A binder for this site has to cover exposed nonpolar side chains while finding partners for the charged groups around them. The target is a zinc finger CHC2-type domain-containing protein from Acetobacteraceae, and the site, made of strands and their adjoining loops, places a phenylalanine and a cysteine among arginines, lysines and glutamates. Nothing here has been assayed; all structures and effects on binding are model predictions.

Target sequence: MRPAIPNFATVNRAALPHLEALCARWLGGGRRIGAEWTCGSLQGERGASCKVNLRTARWCEFATGEKGGDPVSLAAAIHRLPQAKAAHRLARMLGLDGEELRHG

Starting binder sequence: MSESEDEIDKKLDEVWDNIEKEFDKISEKWKKSSGKPGAKEEVKKERQKLREKFDKDIREVINAAKS

The binder is a 67-residue minibinder that lays two helices across the site. From the first helix, W16 rests against target K51, N53, R58, W59 and C60 and hydrogen-bonds to target E36. Binder I19, F23, R47, L50, R51 and F54 surround target F62. The binder's acids pair with the target's bases: D9 with R55, D13 with R55 and R58, D17 and E20 with R58, D24 with K67, and D55 with K51.

Every edit is to the binder, and each variant is made from and compared with the incumbent, the best design so far.

Following D9E, R47S, D55F and I62S, predicted binding to the target is greatly reduced. In the incumbent, D9 and D55 form salt bridges to target R55 and K51, R47 lies against target F62 and G65, and I62 grazes target G34. The variant cannot be placed reliably on the target, so its new contacts are unknown and no single edit can be blamed.

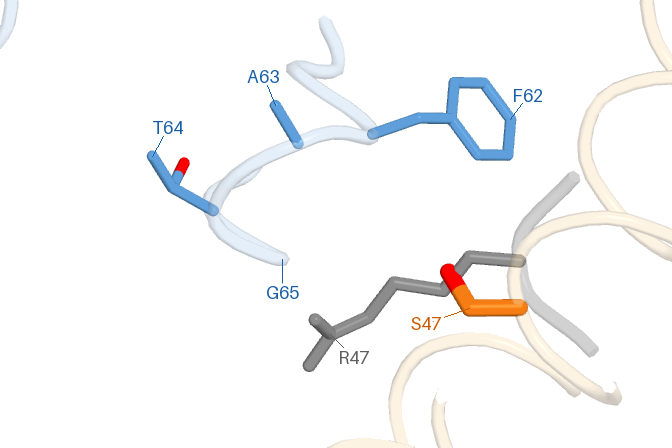
R47S beside target F62, A63, T64 and G65, with the old side chain in gray, the new one in orange and target residues in blue. Only one of the repeated predictions is pictured each time, with dashes for its possible hydrogen bonds; a bond that most other predictions lack is treated as absent in the text.

D9N, within the binding region of the first helix, has an essentially neutral influence on predicted binding. The amide keeps the aspartate's shape and its backbone hydrogen bond with target R55, and another hydrogen bond replaces the salt bridge. A formal charge appears dispensable here. With no gain, the incumbent stands.

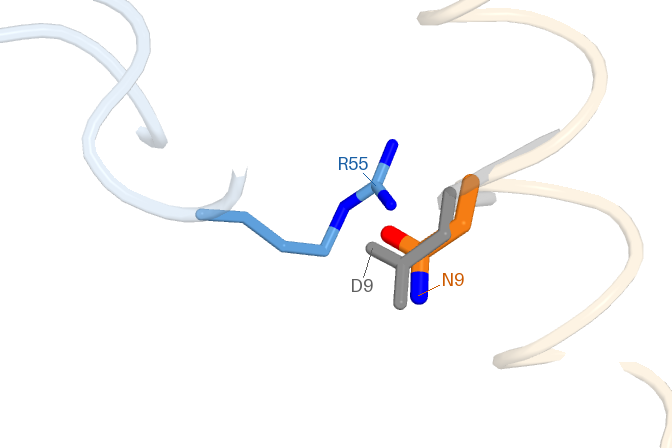
D9N beside target R55.

Per the model, D17Q, E20D, R51I and D55W together probably impair recognition severely. The original D17 and E20 pair with target R58, D55 pairs with target K51, and R51 leans on target A48 and F62. No dependable bound arrangement emerges for the variant. Removing acids that face a basic surface is a plausible cause, though untested in isolation.

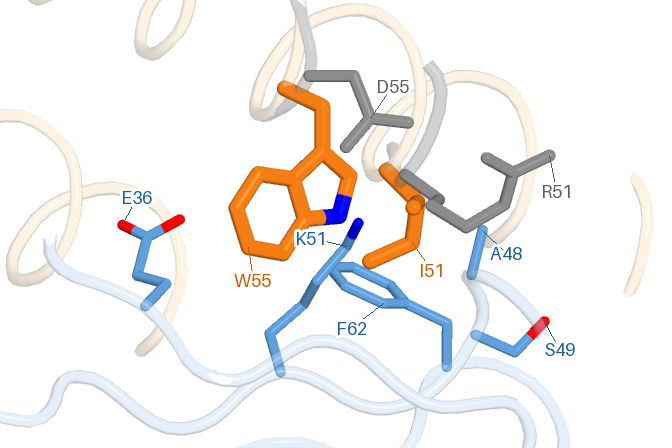
D55W and R51I, with the variant laid onto the earlier design's pose, near target E36, A48, K51 and F62.

For the W16H, R47Y, I58L and I62V variant, predicted affinity relative to the incumbent falls steeply. H16 keeps the hydrogen bond to target E36, but its smaller ring no longer reaches target K51, W59 or C60. Y47 retains target G65 and loses F62, L58 still meets target E36, and V62 drifts out of contact. The lost indole surface is the likeliest culprit, although the other edits may contribute.

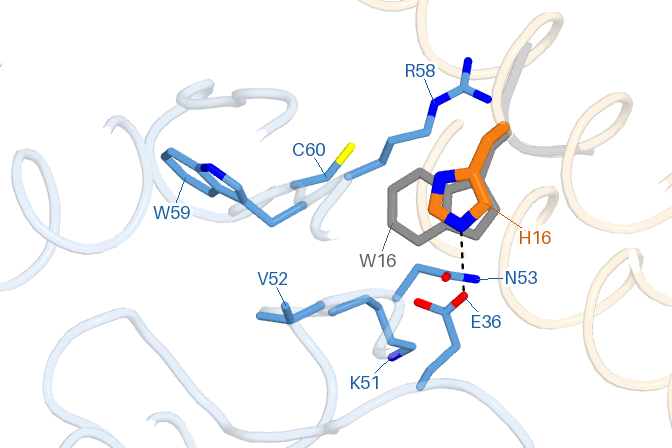
W16H among target E36, K51, N53, R58, W59 and C60.

The predicted affinity of the L12T variant, set against the incumbent, comes out ahead. Leucine on the first helix only brushes target A35, whereas threonine lightly touches target E36 and N53. A small polar group may suit these polar neighbours better, but such faint contacts do not fully explain the gain. L12T is carried forward into the new incumbent.

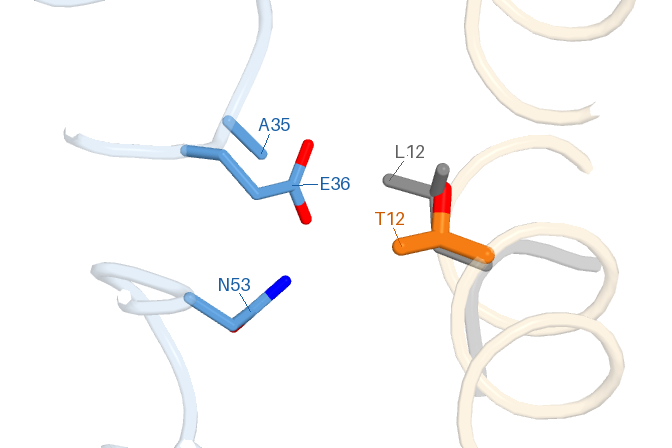
L12T near target A35, E36 and N53.

With R47Q, L50F, F54M and I58L, modelled binding deteriorates sharply. Q47 gains a hydrogen bond to the backbone of target F62 but leaves G65, and F50 only skims the F62 ring that leucine rested against. M54 exchanges target E36 for C60, L58 settles closer to target E36, and binder D13 loses its salt bridge to target R58. The second helix probably fits less well around target F62, with no one edit singled out.

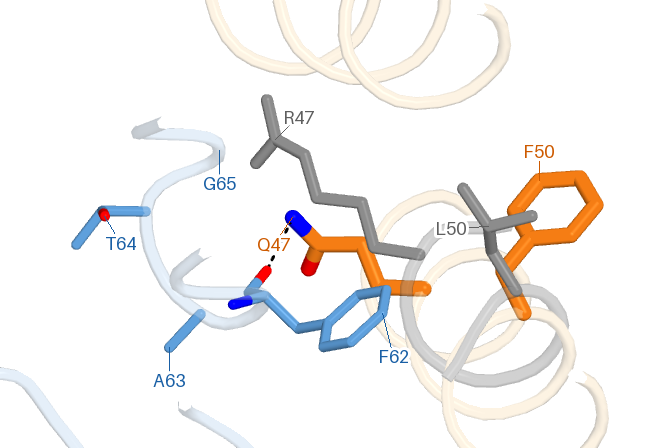
R47Q and L50F beside target F62, A63, T64 and G65.

Following T12H, I19T, S34G and K44A, predicted binding is enhanced. Where threonine made only light contact, H12 lies against target E36 and hydrogen-bonds to both E36 and R55, as suits a ring that can donate and accept. T19 keeps the contact with target F62, while binder positions 34, in the loop, and 44 remain off the interface. Binder R51 gains contact with target K51, and D13 gives up target R58. Histidine offers the most visible explanation, but the credit belongs to the set, and all four edits enter the incumbent.

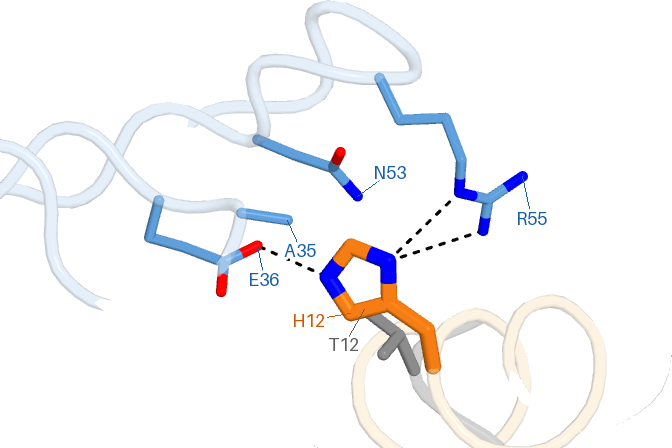
T12H near target A35, E36, N53 and R55.

The combination of H12F, D17E, D24N and D55E strongly disfavors binding in the model. Phenylalanine cannot make the histidine's hydrogen bonds and loses steady contact with the target. E17 no longer bridges to target R58, N24 holds target K67 by a hydrogen bond in place of a salt bridge, and E55 stays paired with target K51. Binder W16 also slips off target C60. The result probably reflects polar losses accumulating along the first helix.

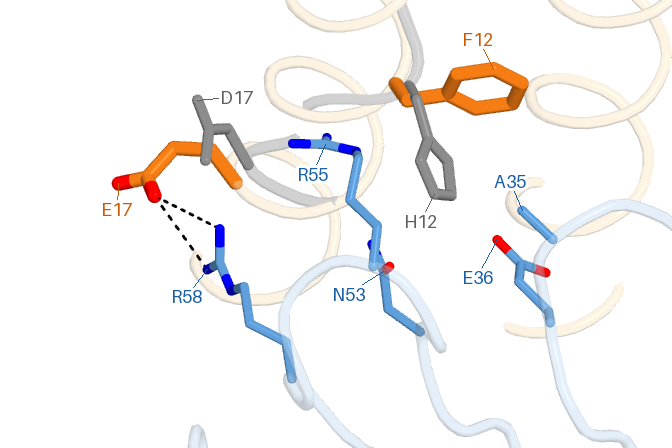
H12F and D17E near target E36, N53, R55 and R58.

Per the model, I58K probably impairs recognition. Isoleucine on the second helix scarcely reaches target E36, and lysine forms a salt bridge with it. At the same time, binder H12 loses its hydrogen bonds to target E36 and R55. The lysine may be competing for the same carboxylate without repaying what it displaces, so a new ion pair need not be a net gain.

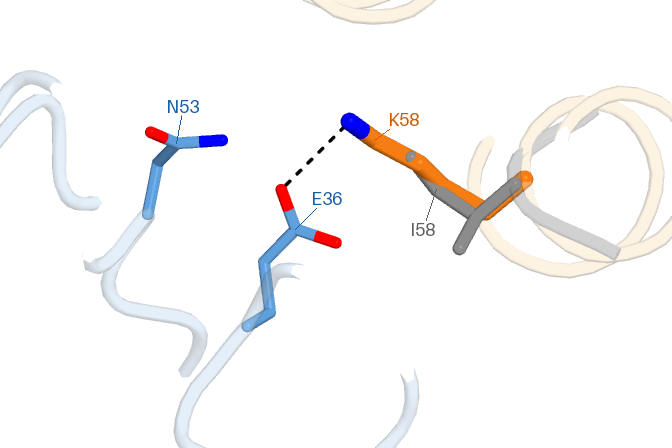
I58K near target E36 and N53.

For D9N, now made in the incumbent carrying H12, predicted affinity stays about level. Asparagine again keeps the backbone hydrogen bond with target R55 and trades the salt bridge for a hydrogen bond. The tolerance thus holds with a different neighbour at binder position 12, and the incumbent keeps D9.

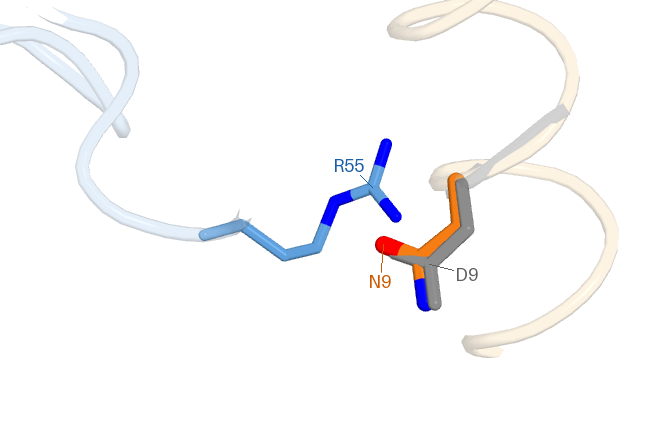
D9N beside target R55.

The predicted affinity of the D17Y, L50E, D55H and I58Y variant comes out far behind the incumbent's. The edits remove the acids facing target R58 and K51, put a charge where leucine met target F62, and add bulk near target E36. Any of these could hurt, and the modelled complex is too uncertain to tell which does.

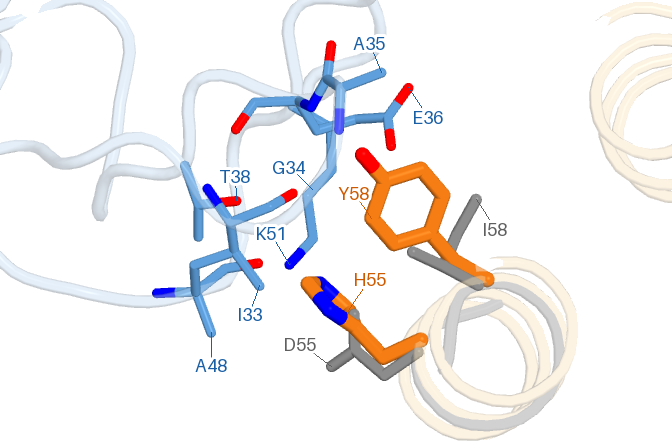
D55H and I58Y, with the variant laid onto the earlier design's pose, near target G34, E36, A48 and K51.

With L50R, modelled binding deteriorates. Arginine still lies against target F62, as leucine did, and binder R47 even gains contact with target T64, so no lost contact accounts for the decline. A compact aliphatic side chain probably covers the phenyl ring at less cost than a long, charged one.

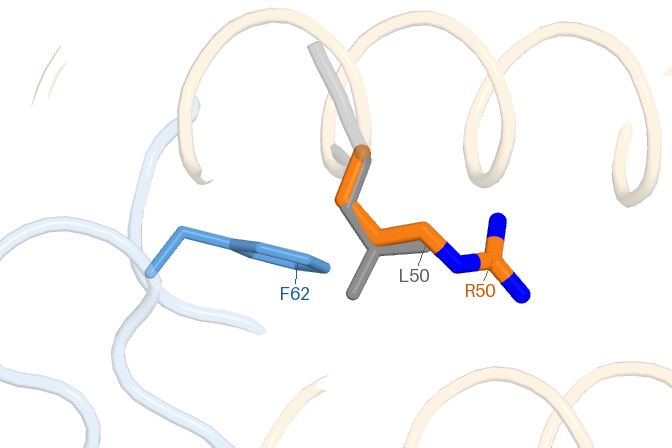
L50R beside target F62.

Following E20D, F23T, D55E and I58Q, predicted binding is essentially unaltered. D20 and E55 preserve the salt bridges to target R58 and K51. T23 keeps target G65 and K67 but gives up C60 and F62, while binder R47 gains target A63 and T64. Q58 hydrogen-bonds to target E36, and binder H12 loses its hydrogen bonds, as it did with I58K. Gains may offset losses here, and the H12 bonds are evidently not indispensable. None of these edits is kept.

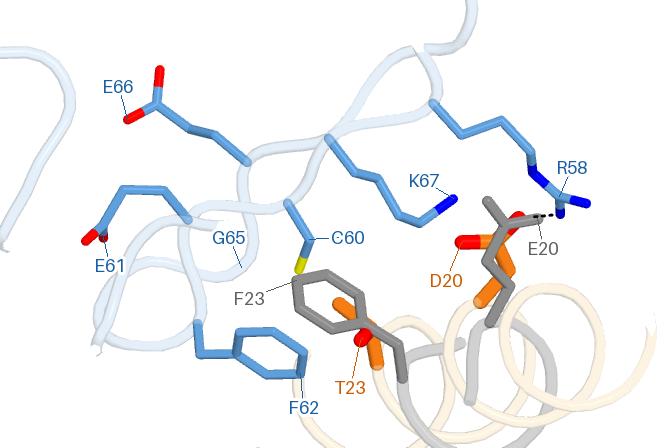
F23T and E20D near target R58, C60, F62, G65 and K67.

K25E, on the first helix, has no appreciable influence on predicted binding. Neither lysine nor glutamate makes lasting contact with the target, which probably explains why a charge reversal is tolerated. The incumbent is unchanged.

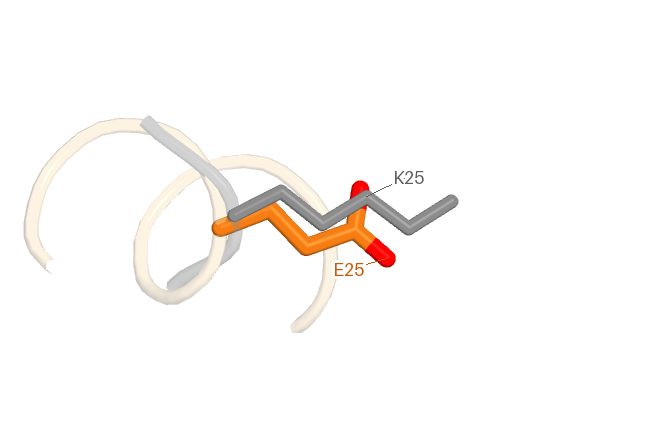
K25E, with no target residue close enough to be drawn.

Per the model, F23L probably leaves recognition intact. Leucine keeps the phenylalanine's contacts with target C60, F62 and K67 and loses G65. Meanwhile, binder R47 gains hydrogen bonds to the backbone of target A63 and T64, and binder E20 settles against target K67. As the threonine variant also suggests, position 23 does not seem to need an aromatic ring. The incumbent retains F23.

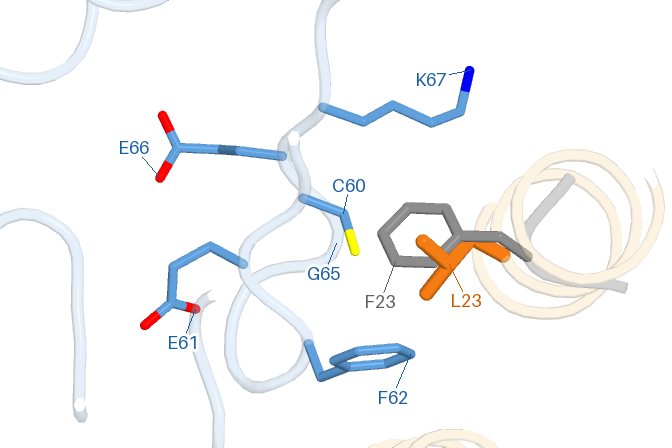
F23L among target C60, F62, G65 and K67.

For the D13Q, E20I, R47Y and R51Q variant, predicted affinity falls. Q13 and I20 forfeit the salt bridges to target R55 and R58, and binder D9 and H12 also lose hydrogen bonds with target R55. Y47 preserves the arginine's contacts, and Q51 finds the backbone of target A48 but leaves target K51. A weaker hold on the target's arginines is a reasonable, though unisolated, explanation.

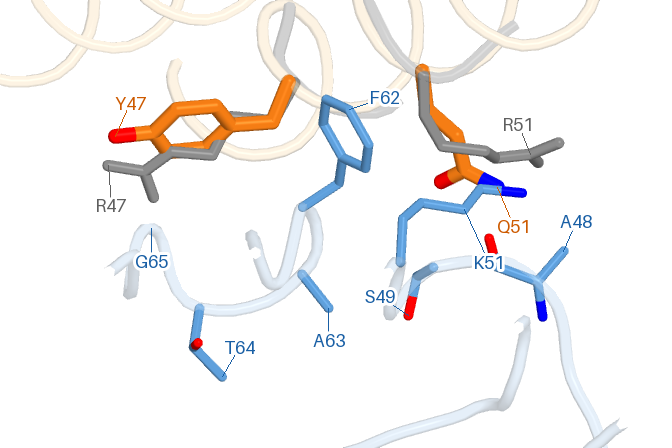
R51Q and R47Y near target A48, S49, K51, F62 and G65.

The predicted affinity of the D9S, H12F, E20L and I62V variant comes out far behind. S9 hardly reaches target R55, and F12 lacks the hydrogen bonds to target E36 and R55. L20 replaces the salt bridge to target R58 with nonpolar contact, and V62 leaves target I33 and G34. Unlike D9N, this set strips polar partners from target R55, which may account for part of the loss.

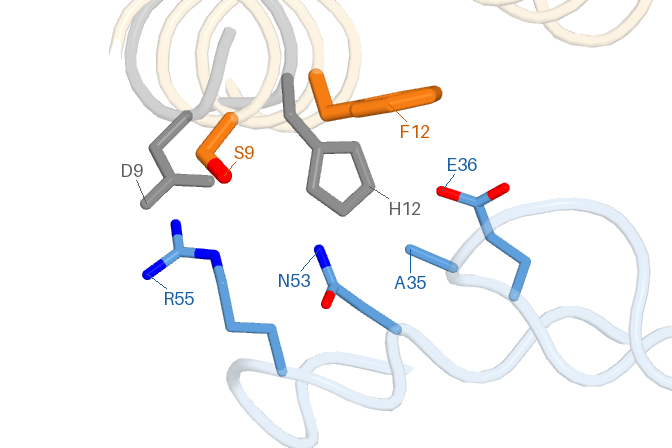
H12F and D9S near target A35, E36, N53 and R55.

The best design overall is therefore the incumbent carrying L12H, I19T, S34G and K44A relative to the start. It is predicted to bind far better than the starting design, and its interface is modelled with confidence.

Final binder sequence: MSESEDEIDKKHDEVWDNTEKEFDKISEKWKKSGGKPGAKEEVAKERQKLREKFDKDIREVINAAKS

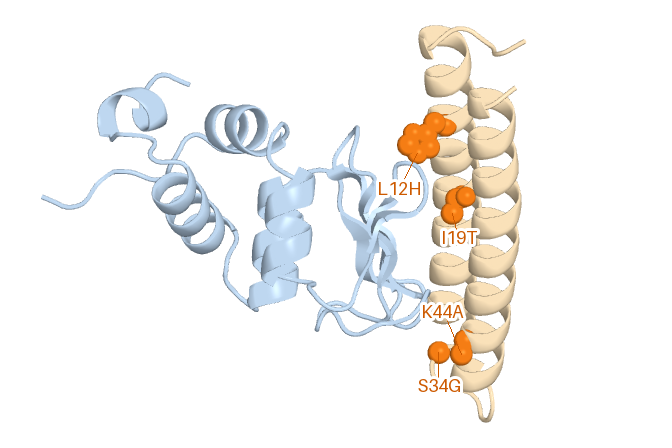
The whole final complex, with the target in pale blue, the binder in pale orange and side chains that differ from the start as orange spheres.

For this target, the predictions favor a nonpolar centre with a polar, largely acidic rim. The centre is binder W16, whose broad ring spans the strands and hydrogen-bonds to target E36, together with L50 and F54 against target F62, flanked by R47 and R51. Leucine is preferred to arginine at position 50, while the case for the other four rests on their contacts and on grouped edits. Binder positions 19 and 23 accommodate smaller side chains.

At the rim, the predictions favor a polar residue at binder position 12, with histidine able to link target E36 and R55, and either aspartate or asparagine at position 9. Acids at binder positions 13, 17, 20, 24 and 55 complement target R55, R58, K67 and K51, and both aspartate and glutamate appear acceptable at 20 and 55. The changes to avoid are lysine at binder position 58, arginine at 50 and, on the weaker evidence of combined edits, a smaller ring at 16, phenylalanine at 12, an aromatic residue at 55, or the removal of several rim acids at once.